# Sequence changes in a minibinder against an M48 family metallopeptidase

The binder covered a mostly helical surface of an M48 family metallopeptidase from Bacteroidales, where aliphatic and aromatic side chains lay among charged and polar ones.

Target sequence: MLQKWLRDKLQGYIIDIANRVLPQRMHELEVQHCLYAKKVIVKILRKNILGLCYPGYKTIILSPRIILLPQRYWDTIILHEMAHLKFPHHRKAFWSFLTILLGEDFKLQKDRMDTMMGIFYNYSEFLLK

Starting binder, 63 residues: MSKEEEMDEKVEKLLEKIKNAIESGDYEVLDDTFFDAVAEQLEYMIKNQKTKYLIELFKIIAQ

Predicted structure:
């Protein structure tokens, strides 16, 4: 009960910080790669979903849980969603493009990122709604 | 003492205070001033890649 109160406070702070830092980082990556969305939304997403892209609306949604990872994995997630602005699919052209944006193979980044999120998983469930 | 070392020391003291409050059940010490510090130190940990401290914080809160 009292730990729930502490957890609710932490969730609020994490969302507030994510709303400031994730759009700022995405803007930096947009400028760097000359690839622009129309809108970014920071919103709590379902378990195991860290980002979404709606290519028709050029809108990207990012989970606050992203900020719990080291910042290089923020780039991995953001660039994955930004790549859908050009390739709204997961065929070869998408993966080739994403590899260029990242400077290395996404699957290697994903494996490292999944390991780190596994460490946080049992302790950060209060951010799932 | 560097700025980073000062901020790390503040984080360590904050984590200990949370841990002690949970273990003792004395939550009156967790006032508005404390939560101002939590907000500041959480942002520091996130922006400065203090992943070890973040894991420790969430372990403390999850129990």
């Amino acid at each position: 009960m009292l730990q729930k109160w502490l957890r609710d406070k932490l969730q609020g702070y994490i969302i507030d910080i994510a709303n400031r830092v994730l759009p700022q980082r995405m803007h930096e990556l947009e400028v760097q790669h000359c690839l622009y969305a129309k809108k970014v939304i920071v919103k709590i997403l379902r378990k195991n979903i860290l980002g979404l892209c709606y290519p028709g609306y050029k809108t990207i949604i990012l989970s606050p849980r992203i900020i719990l990872l080291p910042q290089r994995y923020w780039d991995t997630i953001i660039l994955h969603e930004m790549a859908h602005l050009k390739f709204p699919h997961h065929r070869k052209a998408f993966w080739s493009f994403l590899t260029i944006l990242l400077g290395e193979d996404f699957k290697l980044q994903k494996d490292r990122m999944d390991t780190m999120m596994g460490i946080f998983y049992n302790y950060s469930e209060f951010l799932l709604k | 003492m560097s700025k980073e070392e000062e901020m790390d020391e503040k984080v360590e003291k904050l984590l200990e205070k949370i841990k002690n409050a949970i273990e003792s059940g004395d939550y009156e010490v967790l006032d508005d001033t404390f939560f101002d510090a939590v907000a500041e130190q959480l942002e520091y940990m996130i922006k400065n890649q203090k992943t070890k401290y973040l894991i420790e914080l969430f372990k403390i809160i999850a129990q």

All structures and binding outcomes here were computed, and none was measured. Each design was made from the parent sequence, meaning the best binder up to that point.

## L57M and K59E

In binder helix 3, L57 touched target L10 and K59 touched target Y123. Placed in the parent sequence, L57M and K59E left predicted binding about where it was. Both contacts survived, and E59 added a hydrogen bond to Y123 without evident benefit. The parent sequence stood, as it did whenever a design failed to improve on it.

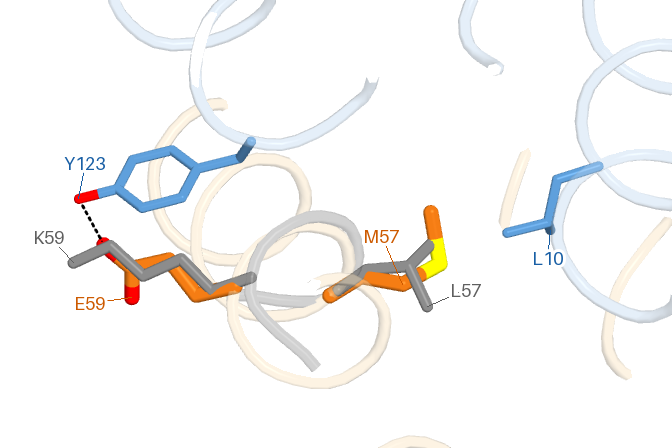
K59E and L57M beside target L10 and Y123, with old side chains gray, new ones orange and target residues blue. Each close-up shows one of several predicted models, with close polar atoms joined by dashes; the description keeps to bonds found in a majority of the models.

## L30F and A62I

Binder loop residue L30 had no steady contact, while A62 in helix 3 touched target Y123 and made a backbone hydrogen bond to target R7. Under L30F and A62I, modelled binding was worse. F30 reached target L2 and W5, and I62 met target Y123 and F126, but binder positions 61 and 62 lost their hydrogen bonds to R7. Added bulk may have displaced the helix end.

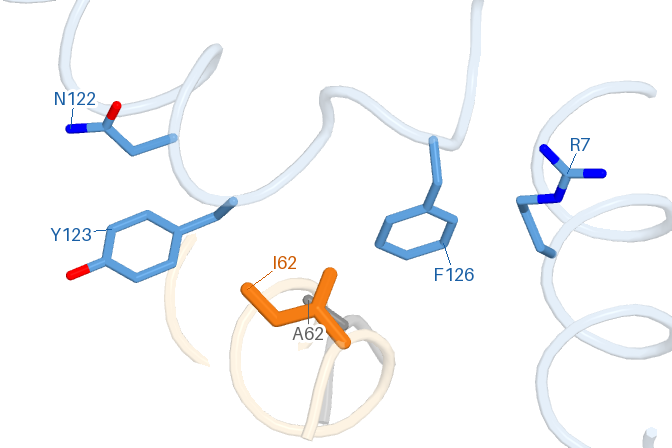
A62I with target R7, N122, Y123 and F126.

## Y27A and E43L

Binder loop residue Y27 rested on target L2, and E43 in helix 2 lay against target I17 and formed a salt bridge with R20. With Y27A and E43L installed, the binder was predicted to be inferior. A27 only grazed L2, and L43 kept I17 but lost the bridge. Either loss could have been responsible.

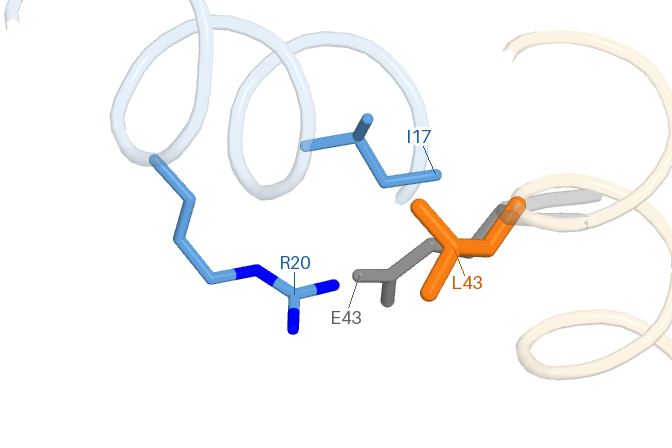
E43L with target I17 and R20.

## E43R and K59R

E43R and K59R replaced the binder's partners for target I17 and R20 and for target Y123. They yielded a far looser predicted binder, with no reliable bound arrangement. Repulsion between R43 and target R20 was a plausible contributor.

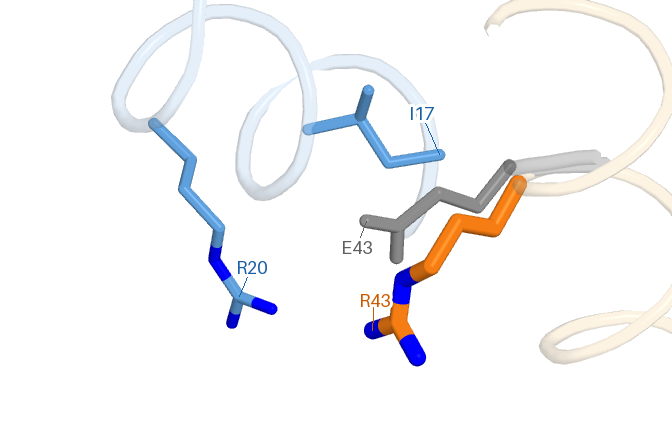
E43R with target I17 and R20.

## E43N and I61R

E43N removed the charge facing target R20, and I61R replaced a helix 3 residue that touched target L6, R7 and L10. The predicted effect was much weaker binding. The binder could not be placed confidently, perhaps because a charge among leucines compounded the missing salt bridge.

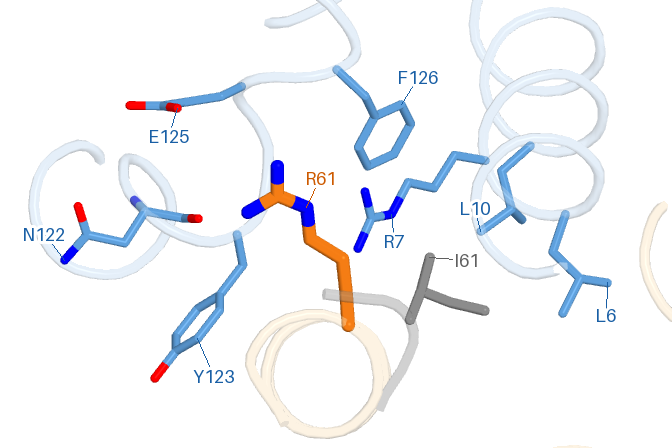
I61R laid onto the earlier design's pose, with target L6, R7, L10, N122, Y123, E125 and F126.

## I46A and K59P

In binder helix 2, I46 sat against target I17, I67 and W74, while K59 in helix 3 met target Y123. I46A and K59P were evaluated together and greatly hurt predicted binding. No dependable complex emerged. Alanine may have left a hydrophobic gap, and proline may have distorted helix 3.

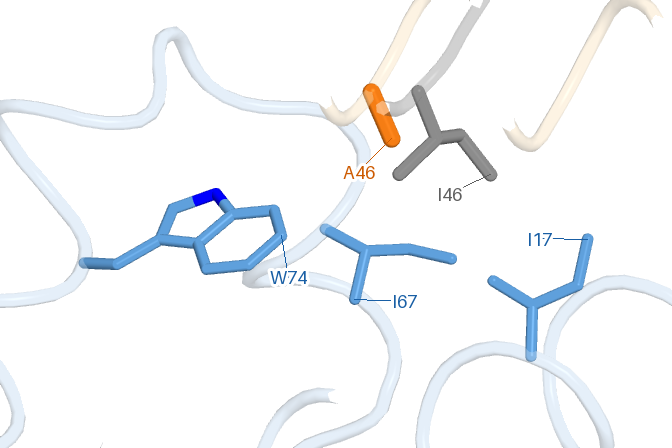
I46A with target I17, I67 and W74.

## Q63N

The binder's last residue, Q63, made a backbone hydrogen bond to target Q3. Q63N left computed binding essentially in place. N63 kept that bond, which presumably depended little on side-chain length.

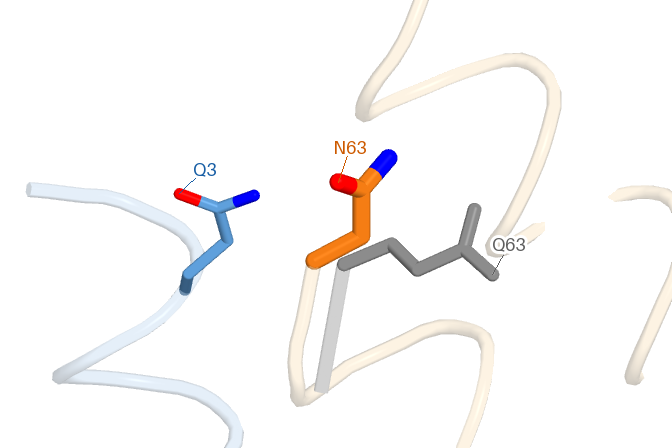
Q63N with target Q3.

## K47R and L54G

K47 in binder helix 2 lay near the like-charged target R20 and made a backbone hydrogen bond to target Q71. L54 in helix 3 touched target F120. Under K47R and L54G, predicted binding was far worse, and the binder's placement became uncertain. Glycine probably cost packing and helix stability, while arginine preserved the repulsion.

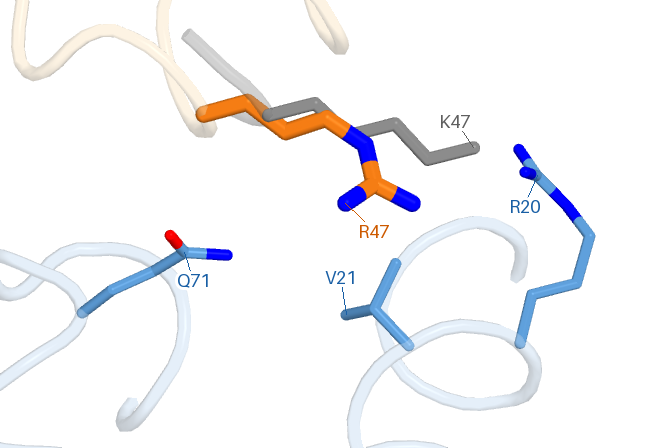
K47R with target R20, V21 and Q71.

## E43D

E43D shortened the binder side chain spanning target I17 and R20 by one carbon. With it installed, the modelled binder was greatly inferior. D43 retained the salt bridge but lost I17, and binder I61 lost target L6. Charge alone appeared insufficient: glutamate's reach, and perhaps its greater helix preference, seemed to matter.

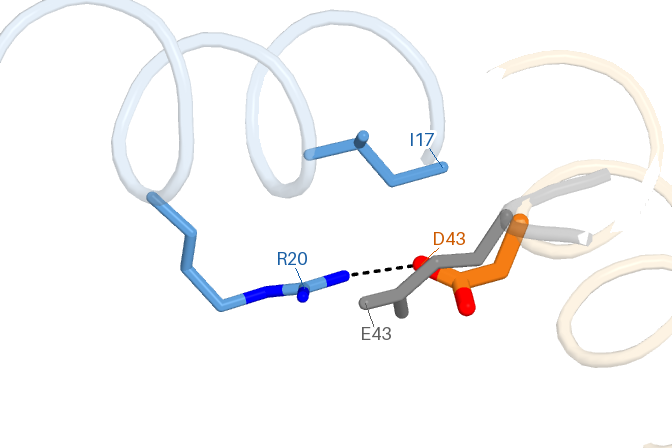
E43D with target I17 and R20.

## A39R and L57I

A39 in binder helix 2 touched target Y13, and L57 touched target L10. Applying A39R and L57I yielded a predicted binder comparable to the parent sequence. R39 stayed on Y13, whereas I57 had no steady contact. Both changes may have been neutral, or their effects may have cancelled.

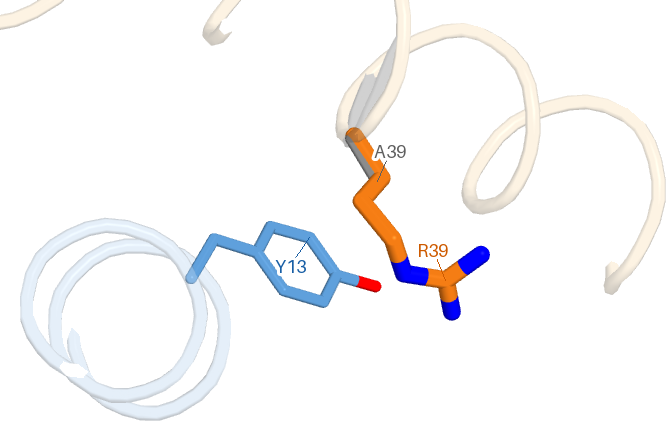
A39R with target Y13.

## L54F and A62G

Binder L54 contacted target F120, and A62 contacted target R7 and Y123. L54F and A62G were expected to make binding neither stronger nor weaker. F54 added target L68, but G62 made only glancing contacts, and binder L42 and E43 came off target I17. Gains and losses possibly balanced.

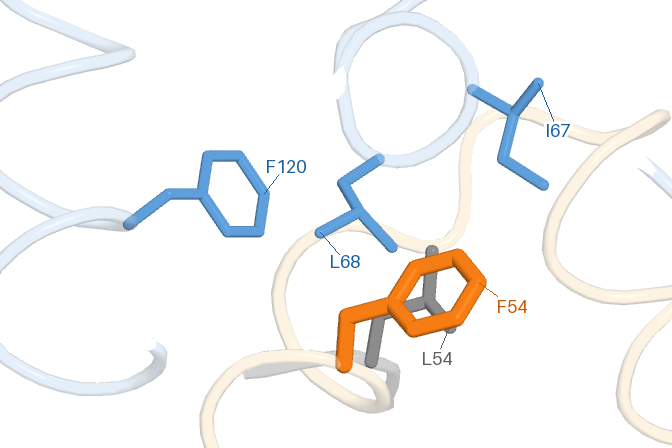
L54F with target I67, L68 and F120.

## F35D

F35 in binder helix 2 lay across target W5, L6, K9 and Y13. F35D neither clearly helped nor hurt computed binding. D35 kept W5 and a backbone hydrogen bond to Y13, and its new salt bridge with K9 may have offset the reduced packing.

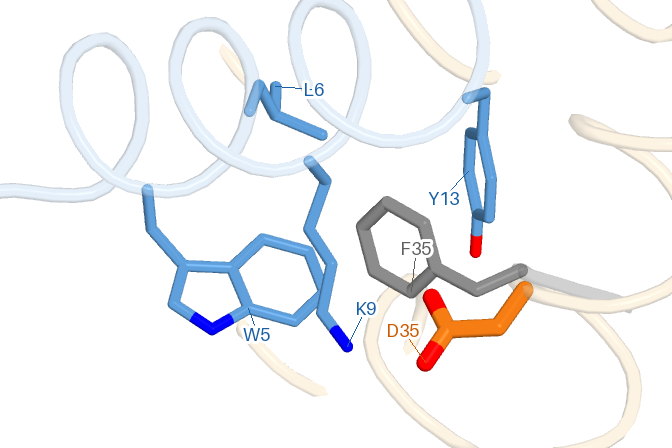
F35D with target W5, L6, K9 and Y13.

## Q49M and F58Y

Binder loop residue Q49 brushed target P70 and Q71, while F58 in helix 3 nestled among target I14, L68, F120, Y123 and F126. Q49M and F58Y shifted predicted binding sharply for the worse. M49 rested on Q71. Y58 gained target L127 but lost I14, F120 and F126, and binder T51 and L54 also came off F120. The added hydroxyl may have suited this nonpolar pocket poorly, though it was not tested alone.

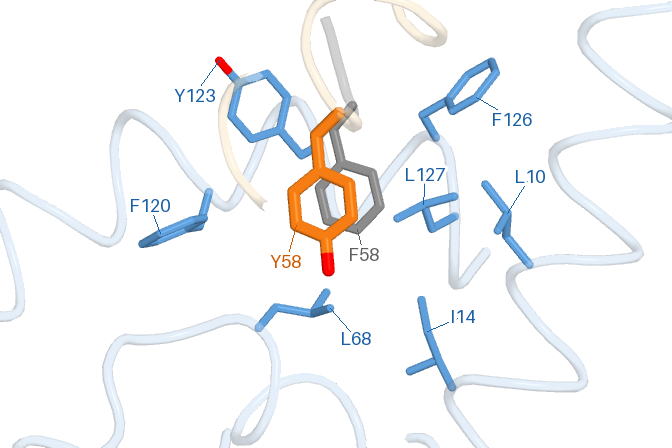
F58Y with target L10, I14, L68, F120, Y123, F126 and L127.

## E43T and F58L

Binder E43 spanned target I17 and R20, and F58 filled the pocket beside target Y123. Under E43T and F58L, computed binding was worse. T43 scarcely reached its partners, and L58 held only target F120 and Y123. Both replacements were probably too small.

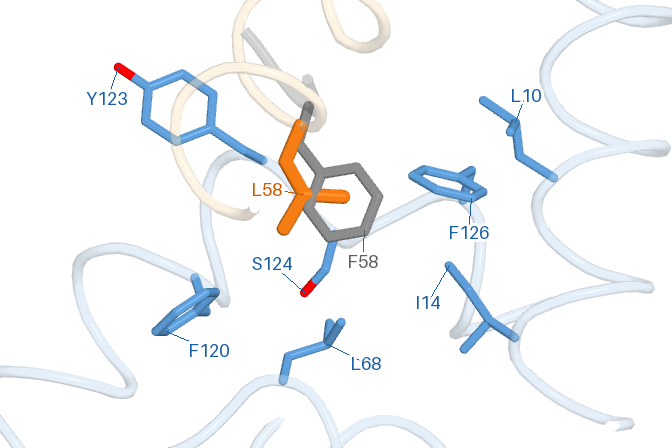
F58L with target L10, I14, L68, F120, Y123, S124 and F126.

## A39R and I61V

Binder A39 touched target Y13, and I61 touched target L6, R7 and L10. With A39R and I61V installed, the binder was predicted to be superior and became the parent sequence. R39 kept Y13, and V61 kept L6, L10 and the backbone hydrogen bond to R7. The contacts did not explain the gain. A39R had been neutral alongside L57I, but neither change was isolated.

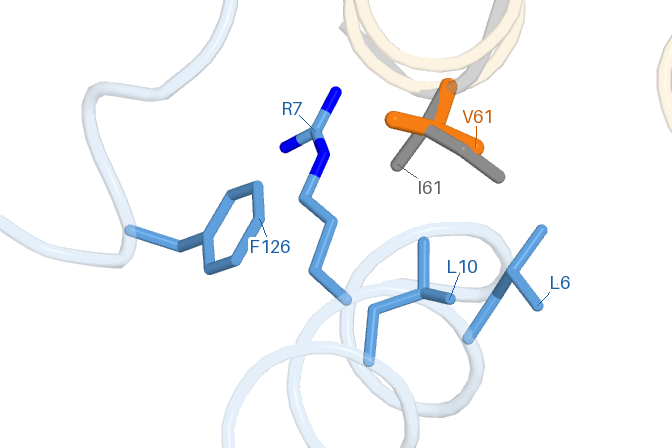
I61V with target L6, R7, L10 and F126.

## Q49D

In the new parent sequence, binder Q49 lay against target P70 and Q71. Q49D yielded a tighter predicted binder and was carried forward. D49 kept both contacts and added hydrogen bonds to Q71, including one to its backbone. The short carboxylate probably anchored the loop, outweighing lost contacts with target F120 and R7.

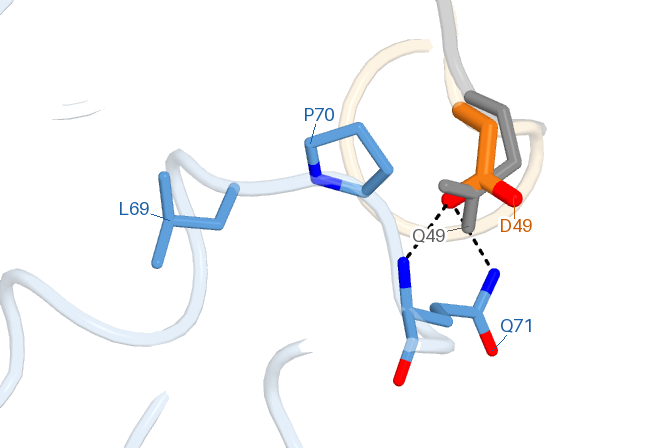
Q49D with target L69, P70 and Q71.

## A21G and V38P

A21 in binder helix 1 skimmed target L2, and V38 in helix 2 touched target Y13. With A21G and V38P, the predicted effect was weaker binding. G21 remained marginal, P38 hardly reached Y13, and binder F35 lost target W5. Both new residues may have destabilized their helices.

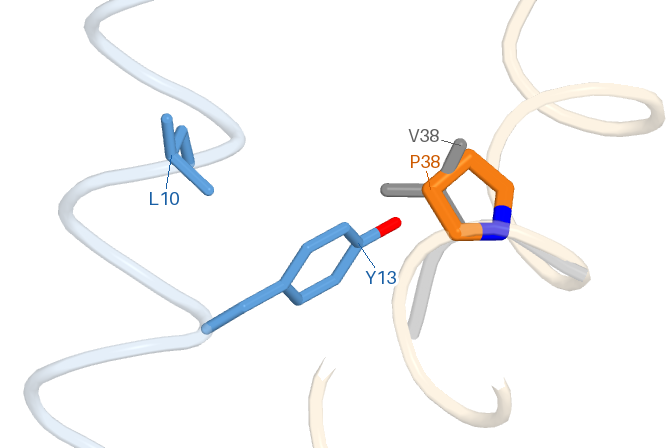
V38P with target L10 and Y13.

## E43Q and K47Y

Binder E43 paired with target R20, while K47 held a positive charge nearby. Evaluated together, E43Q and K47Y made no clear difference to predicted binding and were not kept. Q43 retained target I17 and hydrogen-bonded to R20, and Y47 reached target V21. Preserved length at 43 and reduced repulsion may have compensated for the salt bridge.

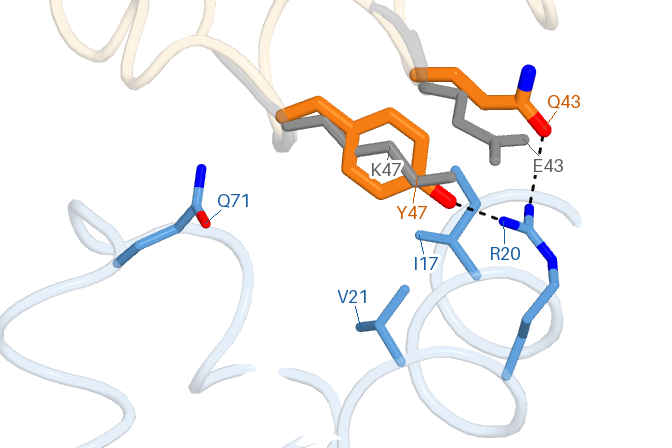
K47Y and E43Q with target I17, R20, V21 and Q71.

## G25N and F35M

Binder loop residue G25 had no steady partner, and F35 now touched target W5, L6 and K9. G25N and F35M shifted predicted binding favorably and were both kept. N25 only brushed target L2, while M35 held those three contacts and added target Y13. Binder L30 gained W5 and V38 lost Y13. Flexible methionine may have fitted better, although a loop effect from N25 remained possible.

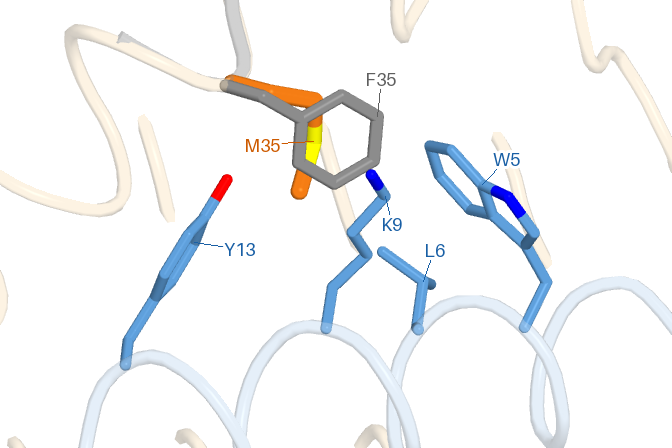
F35M with target W5, L6, K9 and Y13.

## The final design and what the target favored

The best design carried G25N, F35M, A39R, Q49D and I61V. It was predicted to bind far better than the start, with a confidently modelled interface.

Final sequence: MSKEEEMDEKVEKLLEKIKNAIESNDYEVLDDTFMDAVREQLEYMIKNDKTKYLIELFKIVAQ

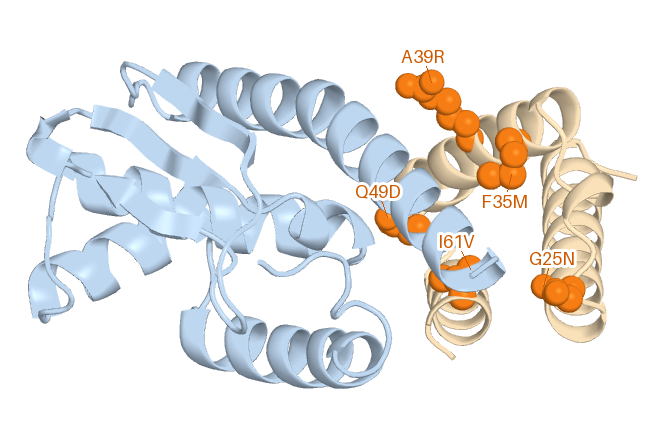
The final complex, with the target pale blue, the binder pale orange and side chains differing from the start as orange spheres.

The predictions favored a hydrophobic core: binder F58 among target I14, L68 and Y123, I46 against target I17, I67 and W74, L54 on target F120, and V61 on target L6 and L10. Most of this evidence came from paired changes.

Around that core, they favored aspartate at binder position 49, bonding to target Q71, and a side chain at 43 long enough to cover target I17 with a polar tip for R20. Binder R39 formed a salt bridge with target D16 in the final model. Position 35 accepted varied chemistry, with methionine in the best design.

Designs fared worse in the predictions when they shortened binder E43 or reversed its charge, replaced F58 with tyrosine or leucine, put arginine at 61, trimmed I46 or L54, or placed proline within a helix.